Nanobody variants against a Desulfonatronovibrio CULT domain-containing protein

Target, a CULT domain-containing protein from Desulfonatronovibrio: MFKTDPSSGSAAESATKNKNQEFTPEDYLICKACSTIITSESLAASINDSHRHVFVNPHGLVFEVRCFSKAMNISGLGPVTSEFSWFPGYSWQAVICAVCDTHLGWSYQSADNEVFFGFISDRLIARSKN

Starting nanobody (both chains are numbered sequentially, with no antibody scheme): QVQLVESGGGLVQAGDSLRLSCAASGRTSSIGAMAWFRQAPGKEREFVAAIISRDGKTYYADSVRGRFTISKDNAKNTVNLRMNSLKSEDTAIYYCAAVEGSTSGHSDLGQGRIYWGQGTQVTVSS

Predicted complex (target, then binder):
């Protein structure tokens, strides 16, 4: 027996619910800290007419956030709330890498159950094909 | 509801100094941080400087550290950006931002609603 690392296909896959989009293996984006596959470039989304956003939080931390329609191998951390959302109309929850617990960004859900993910750009890297 | 009005932009020569101001009005009591961002033509908007309301700590982008100073006048609800030793690369529209939210926790996990000003143009000619 070897305990299979639950990072593959864990709880985050059930949260996305988008049957019409699929991960493409050529363009995977992986957790910078542990190399777990999180999303892909083919899943990049434009929210409020931009794929990239720069935000500052009340503690002065600055994040470049890239938006994606689906993700895997992530877990929610803390409460879901709409208060102070960077994306008006969406509730948000912090998300972490399901394998190494690195904070990767946030999930967002609208009242219409539209879901997207905002990932901190410098916490994901492209997987090398070589 | 927070409204932000920037002022102080203009055309200056390389090496000059310039001071931007941002006046905040409305429901400002829940603002945890104020910041300046800038956007040059054809580039993404980038962070310049921030100041935290609770303790006055300041943060700067590496490209401006040592040349720019952010400060806040709590009595006037204004935040200022003093820009020294200006370079042509500093040419951009400068936006004031106010971040609504609590600063009482120790968390990089939280968000804050951002209110943006209209922007003020800074042009640095050589």
């Amino acid at each position: 027996m070897f305990k299979t690392d639950p990072s593959s296909g864990s709880a985050a896959e059930s949260a996305t619910k988008n049957k019409n989009q699929e991960f493409t293996p050529e363009d995977y984006l992986i957790c910078k800290a542990c190399s777990t596959i999180i999303t892909s470039e083919s899943l990049a989304a434009s929210i409020n007419d931009s794929h990239r956003h720069v935000f500052v939080n009340p503690h002065g931390l600055v994040f470049e956030v890239r938006c994606f329609s689906k993700a895997m191998n992530i877990s929610g951390l803390g409460p879901v709330t709409s208060e102070f959302s960077w994306f008006p109309g969406y509730s948000w929850q912090a998300v972490i890498c399901a394998v190494c617990d690195t904070h990767l960004g946030w999930s967002y859900q609208s009242a219409d159950n539209e879901v997207f993910f905002g990932f901190i750009s410098d916490r994901l890297i492209a997987r090398s094909k070589n | 509801q927070v409204q932000l009005v920037e002022s102080g932009g203009g055309l200056v020569q390389a090496g000059d100094s310039l001071r931007l101001s941002c006046a905040a009005s409305g429901r400002t009591s829940s603002i945890g941080a104020m910041a300046w961002f800038r956007q040059a033509p054809g580039k993404e908007r980038e962070f310049v400087a921030a100041i935290i309301s609770r303790d006055g700590k300041t943060y700067y982008a590496d490209s401006v550290r040592g040349r720019f100073t952010i400060s806040k006048d709590n009595a006037k609800n204004t935040v200022n950006l003093r820009m020294n030793s200006l370079k042509s690369e500093d040419t951009a529209i400068y936006y004031c931002a106010a971040v609504e939210g609590s600063t009482s926790g120790h968390s990089d996990l939280g968000q804050g609603r951002i209110y943006w000003g209209q922007g003020t143009q800074v042009t640095v000619s050589s």

Every structure and outcome here was computed by prediction, and no binding was measured.

The first variant carried G101→D in CDR3, where the glycine grazed target P58 and F84. It ranked lower than the starting design, which remained the incumbent. No reliable pose emerged, but a carboxylate may be poorly suited to those two nonpolar rings.

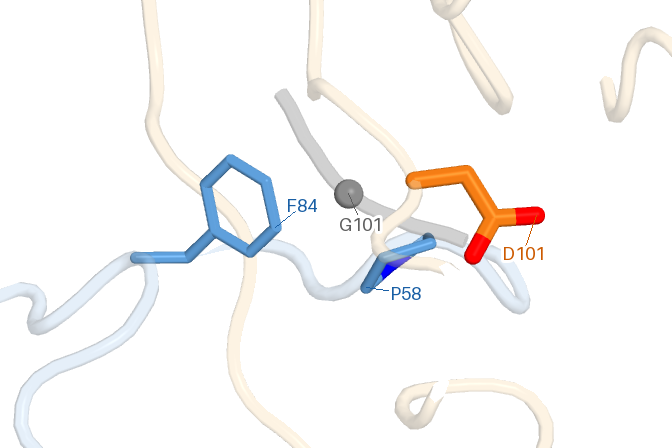
G101→D near target P58 and F84, with the old side chain gray, the new one orange and target residues blue. Each close-up shows one of several predicted models, with close polar atoms joined by dashes; some don't hold up in repeat predictions, and the text doesn't count them.

Q111→P replaced a CDR3 glutamine that lay against target W86, W92, W106 and Y108, hydrogen bonding to Y108 and the W86 backbone. Predicted binding was far weaker, and the placement was uncertain. Proline cannot make those side-chain bonds, which may have mattered in this background.

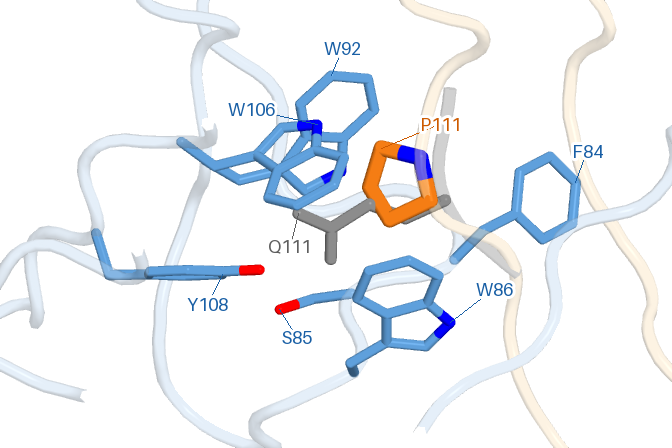
Q111→P among target W86, W92, W106 and Y108.

Q111→V put a short, branched side chain at the same aromatic cluster. The predicted effect was strongly negative, with no dependable pose. Like proline, valine lacks glutamine's reach and polar tip.

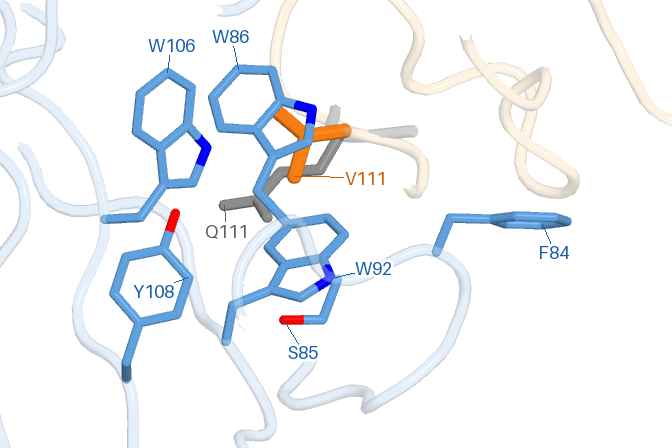
Q111→V among target W86, W92, W106 and Y108.

D108→L and L109→F were paired in CDR3. The aspartate had formed a salt bridge with target R123, while the leucine touched target L77, A94 and H103 and bonded to W106 through its backbone. Predicted affinity fell. Without a trustworthy pose, the lost charge and the added bulk were both possible causes.

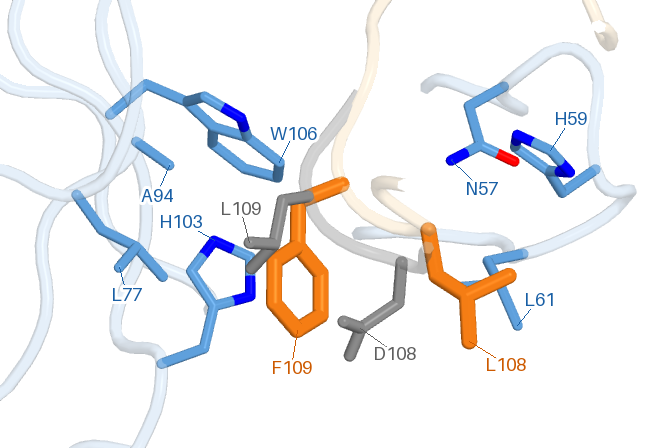
D108→L and L109→F near target L77, A94, H103 and W106.

G32→D altered a CDR1 glycine that only brushed target P58. This variant was a poorer predicted binder and could not be placed with confidence. Charge near the proline, or lost backbone freedom, may have been responsible.

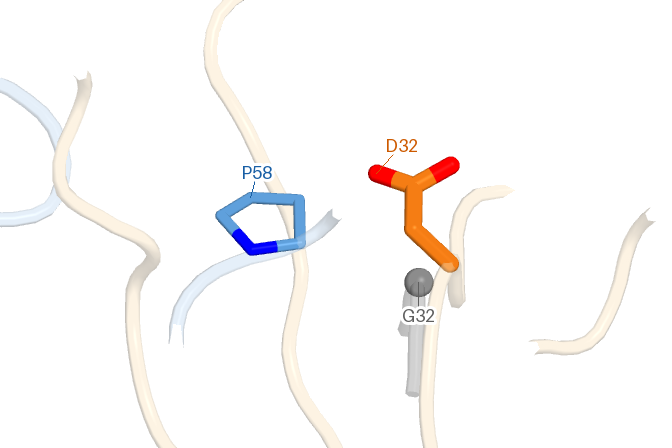
G32→D beside target P58.

I52→N was combined with Q111→P. In CDR2, the isoleucine had rested on target H59 and G60, and the glutamine had occupied the aromatic cluster. Predicted binding was far stronger, and this variant became the incumbent. N52 hydrogen bonded to the backbone of target H59, and P111 packed against target F84, W86 and W92. Binder A50 and Y59 gained contacts with target G60 and L61, respectively. Binder D108 exchanged its salt bridge for a backbone bond to target N57, and L109 left target L77. Since P111 alone had ranked far lower, N52 made the difference in that background, plausibly by anchoring CDR2 to exposed backbone. It was never tested without P111.

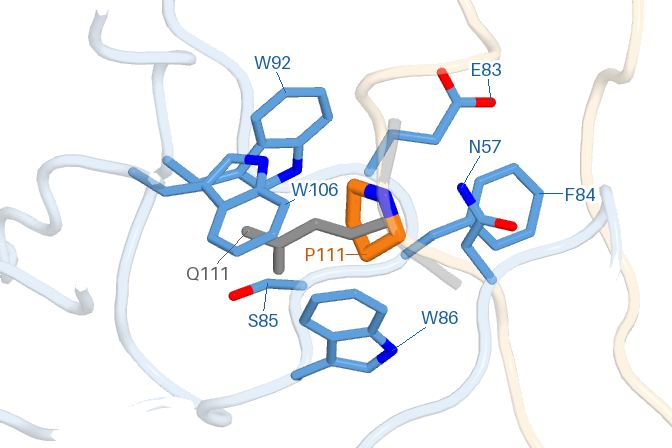
Q111→P against target F84, W86 and W92.

Y59→F and G112→T came next. The CDR2 tyrosine had packed on target G60 and L61, and the CDR3 glycine's backbone had bonded to target W86. The pair ranked far lower and gave no credible pose. Threonine may have strained a tight turn, though the missing tyrosine hydroxyl could also have contributed.

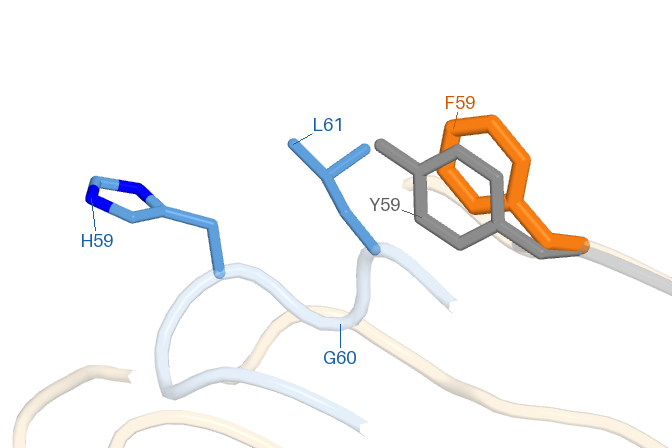
Y59→F near target H59, G60 and L61, with the variant laid onto the earlier design's pose.

A35→Y, at a CDR1 alanine in marginal contact with target V56, accompanied Y59→T, at the tyrosine covering target G60 and L61. Predicted affinity fell sharply, leaving the pose unresolved. Crowding at one position and lost packing at the other were both plausible.

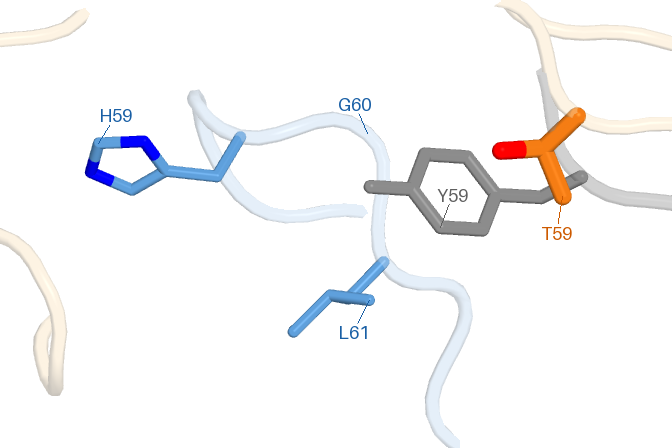
Y59→T near target H59, G60 and L61.

D108→E and G110→I changed two CDR3 residues whose backbones bonded to target N57, with the aspartate also touching target H59. The predicted effect was positive, and both replacements entered the incumbent. E108 packed on target H103 and restored the salt bridge to R123. I110 kept its backbone bond and added packing on target P58 and H59, while binder P111 lost contact with target F84. A longer acid and extra nonpolar surface could each have helped, and neither was tested alone.

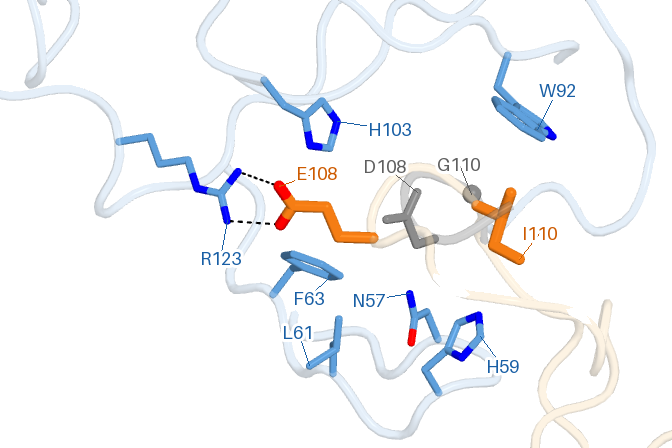
D108→E and G110→I near target N57, H59, H103 and R123.

G105→W, at a CDR3 position with no steady target contact, was paired with E108→V, at the glutamate engaging target H103 and R123. The result was a much poorer predicted binder. W105 found no lasting partner. V108 touched target L61 and made a backbone bond to N57, and binder A33 gained a backbone bond to target P58. These apparently did not offset the lost salt bridge, or a possible cost of tryptophan in the loop.

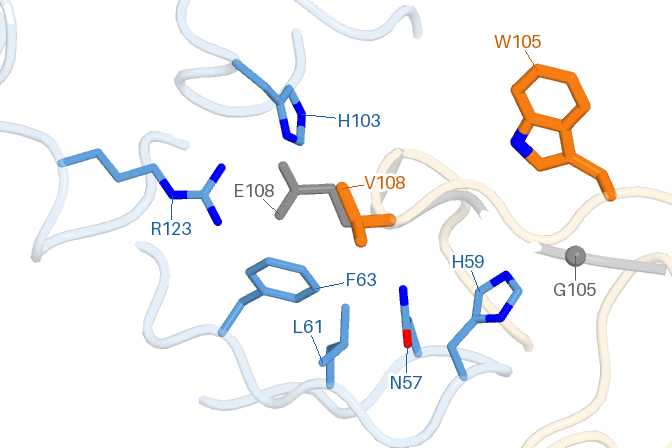
E108→V and G105→W, with target N57, L61, H103 and R123.

R113→K replaced a CDR3 arginine lying against target F84. The ranking was essentially unchanged, so the incumbent stayed. Lysine made only faint contact with F84, suggesting that the arginine's packing contributed little.

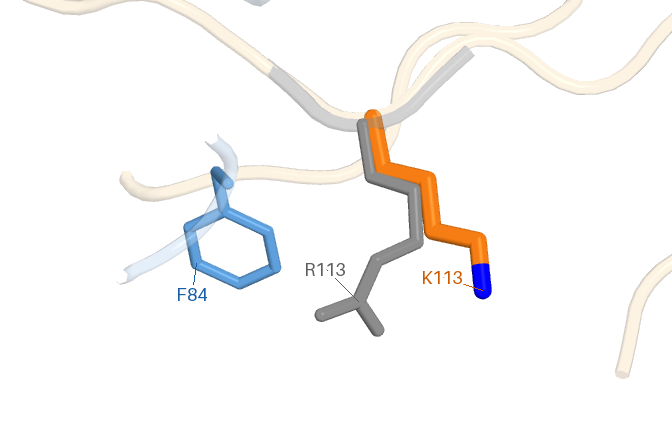
R113→K beside target F84.

G101→A added a methyl group to the glycine skimming target P58 and F84. Predicted binding was much weaker. A101 packed on P58, and binder S102, S104 and S107 picked up contacts with target F84, E83 and H59, respectively, but E108 lost its salt bridge. Together with the aspartate result, this suggested that the loop's shape depended on glycine here.

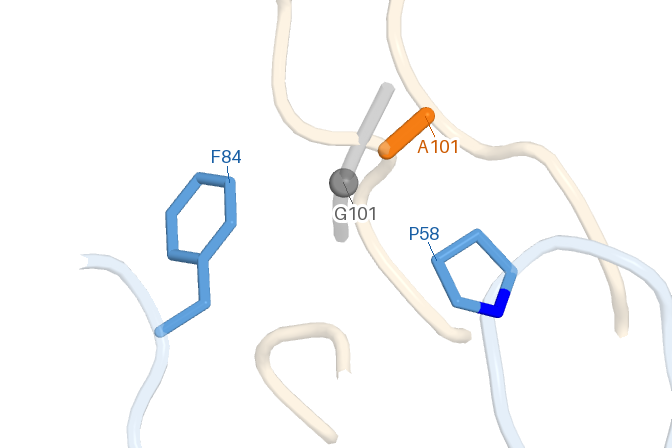
G101→A near target P58 and F84.

Y59→W enlarged the ring on target G60 and L61, and S102→I replaced a CDR3 serine that lightly touched target P58 and H59. The variant ranked lower. W59 kept the same partners, and I102 added only a glancing contact with target F84, so the contacts did not explain the decline.

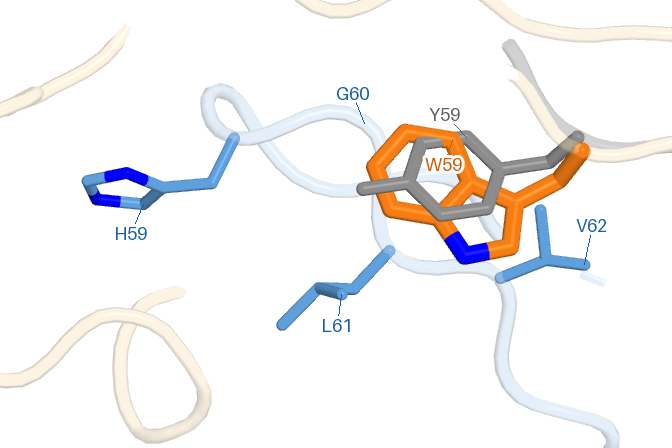
Y59→W near target H59, G60, L61 and V62.

A33→M lengthened a CDR1 side chain that sat against target P58. The predicted effect was strongly negative, and no convincing pose was found. Methionine was probably too large for the space beside this target loop.

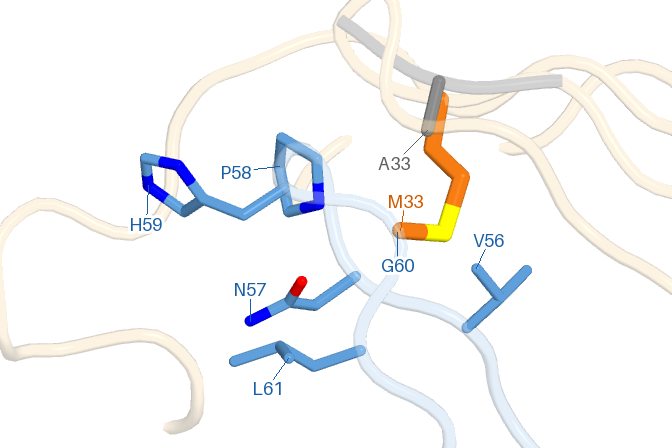
A33→M near target N57, P58, H59 and G60, with the variant laid onto the earlier design's pose.

A33→S, at the same contact with target P58, came with S107→D, at a CDR3 serine just reaching target N57 and H59. Predicted affinity held about level, and neither was kept. S33 stayed on P58 and hydrogen bonded to the target backbone at N57, P58 and G60. D107 packed on H59 and made a backbone bond to N57. A small residue seemed to fit at 33, but the new bonds may only have repaid the cost of displacing water.

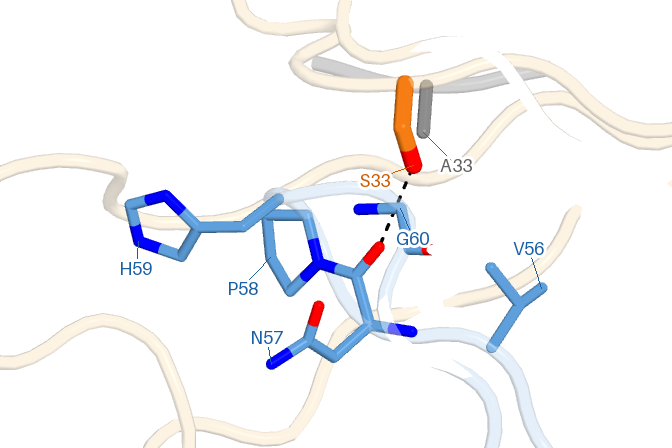
A33→S beside target N57, P58 and G60.

L109→F was joined by I114→V. The leucine had contacted target L77, A94, H103 and W106, and the CDR3 isoleucine had packed on target F55 and W86. Predicted binding was weaker. F109 retained the leucine's contacts, whereas V114 lost both aromatic partners and merely grazed target V56. Binder E108 lost its salt bridge and moved to target N57 and L61, and S107 made a backbone bond to target H59. Valine may have been too short, or phenylalanine may have shifted the loop.

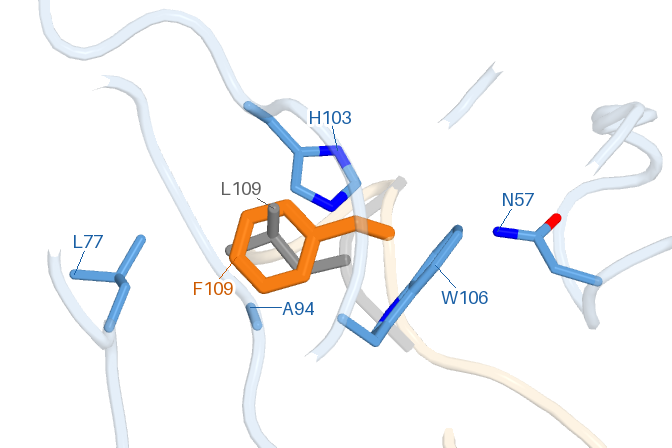
L109→F near target L77, A94, H103 and W106.

L109→F, at the same leucine, was then paired with P111→E, at the proline resting on target W86 and W92. This variant ranked far lower, with no reliable placement. Burying a charge among tryptophans was a likely penalty, although the phenylalanine's share was unknown.

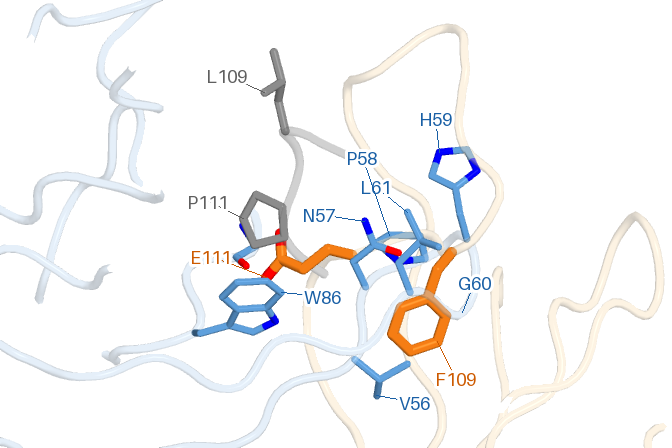
L109→F and P111→E, with target N57, F84 and W86 and the variant laid onto the earlier design's pose.

I114→M replaced the isoleucine touching target F55 and W86. Predicted affinity rose, and the replacement was kept. M114 packed on target F55 and V56, and framework residue F47 of the binder also gained contact with V56. The longer, flexible side chain probably fitted this nonpolar strand more closely.

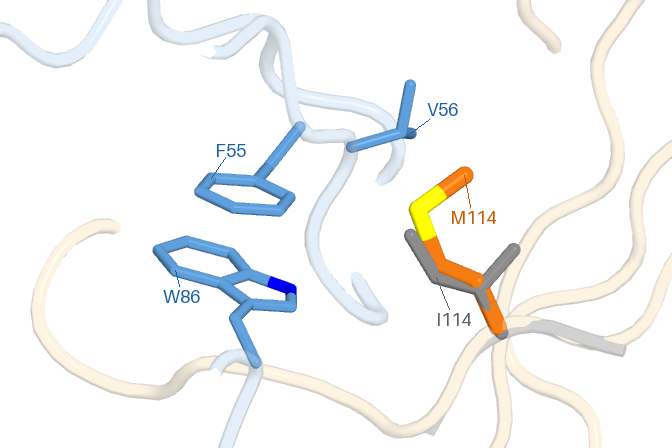
I114→M near target F55, V56 and W86.

That variant was the best overall, carrying I52→N, D108→E, G110→I, Q111→P and I114→M. It ranked far higher than the start and had a confidently predicted interface.

Final nanobody: QVQLVESGGGLVQAGDSLRLSCAASGRTSSIGAMAWFRQAPGKEREFVAAINSRDGKTYYADSVRGRFTISKDNAKNTVNLRMNSLKSEDTAIYYCAAVEGSTSGHSELIPGRMYWGQGTQVTVSS

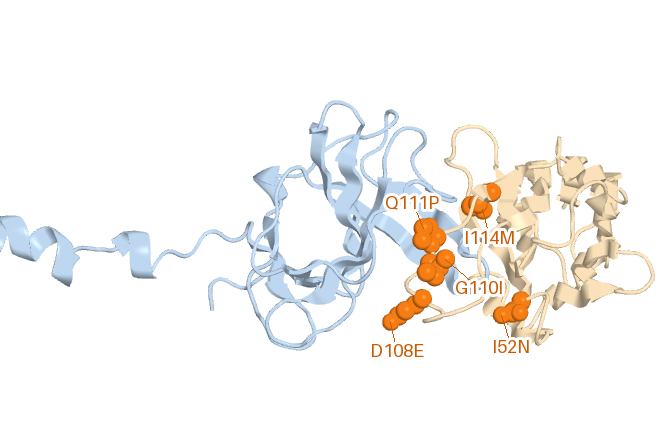
The whole final complex, with the target pale blue, the binder pale orange and side chains that differ from the start as orange spheres.

For this target, the predictions favored nonpolar cover of V54, F55, V56 and V62, supplied by binder F37, F47, V99 and M114. Along the target's N57 to L61 stretch, they favored small residues at binder 33 and 50, asparagine at 52 bonding to the backbone, and the original tyrosine at 59. In CDR3, the preferred arrangement had glutamate at 108 reaching target R123, leucine at 109 against target L77, A94 and H103, and isoleucine at 110 with a backbone bond to target N57. Proline at 111 suited target W86 and W92, but was favored only in designs with N52.

The predictions argued for keeping glycine at binder 101, and against aspartate at 32 or bulk at 33. Removing the acid at 108, or introducing Y35, F109, E111 or T112, also accompanied weaker predicted binding, though always alongside another replacement. Extra contacts alone did not ensure a higher ranking.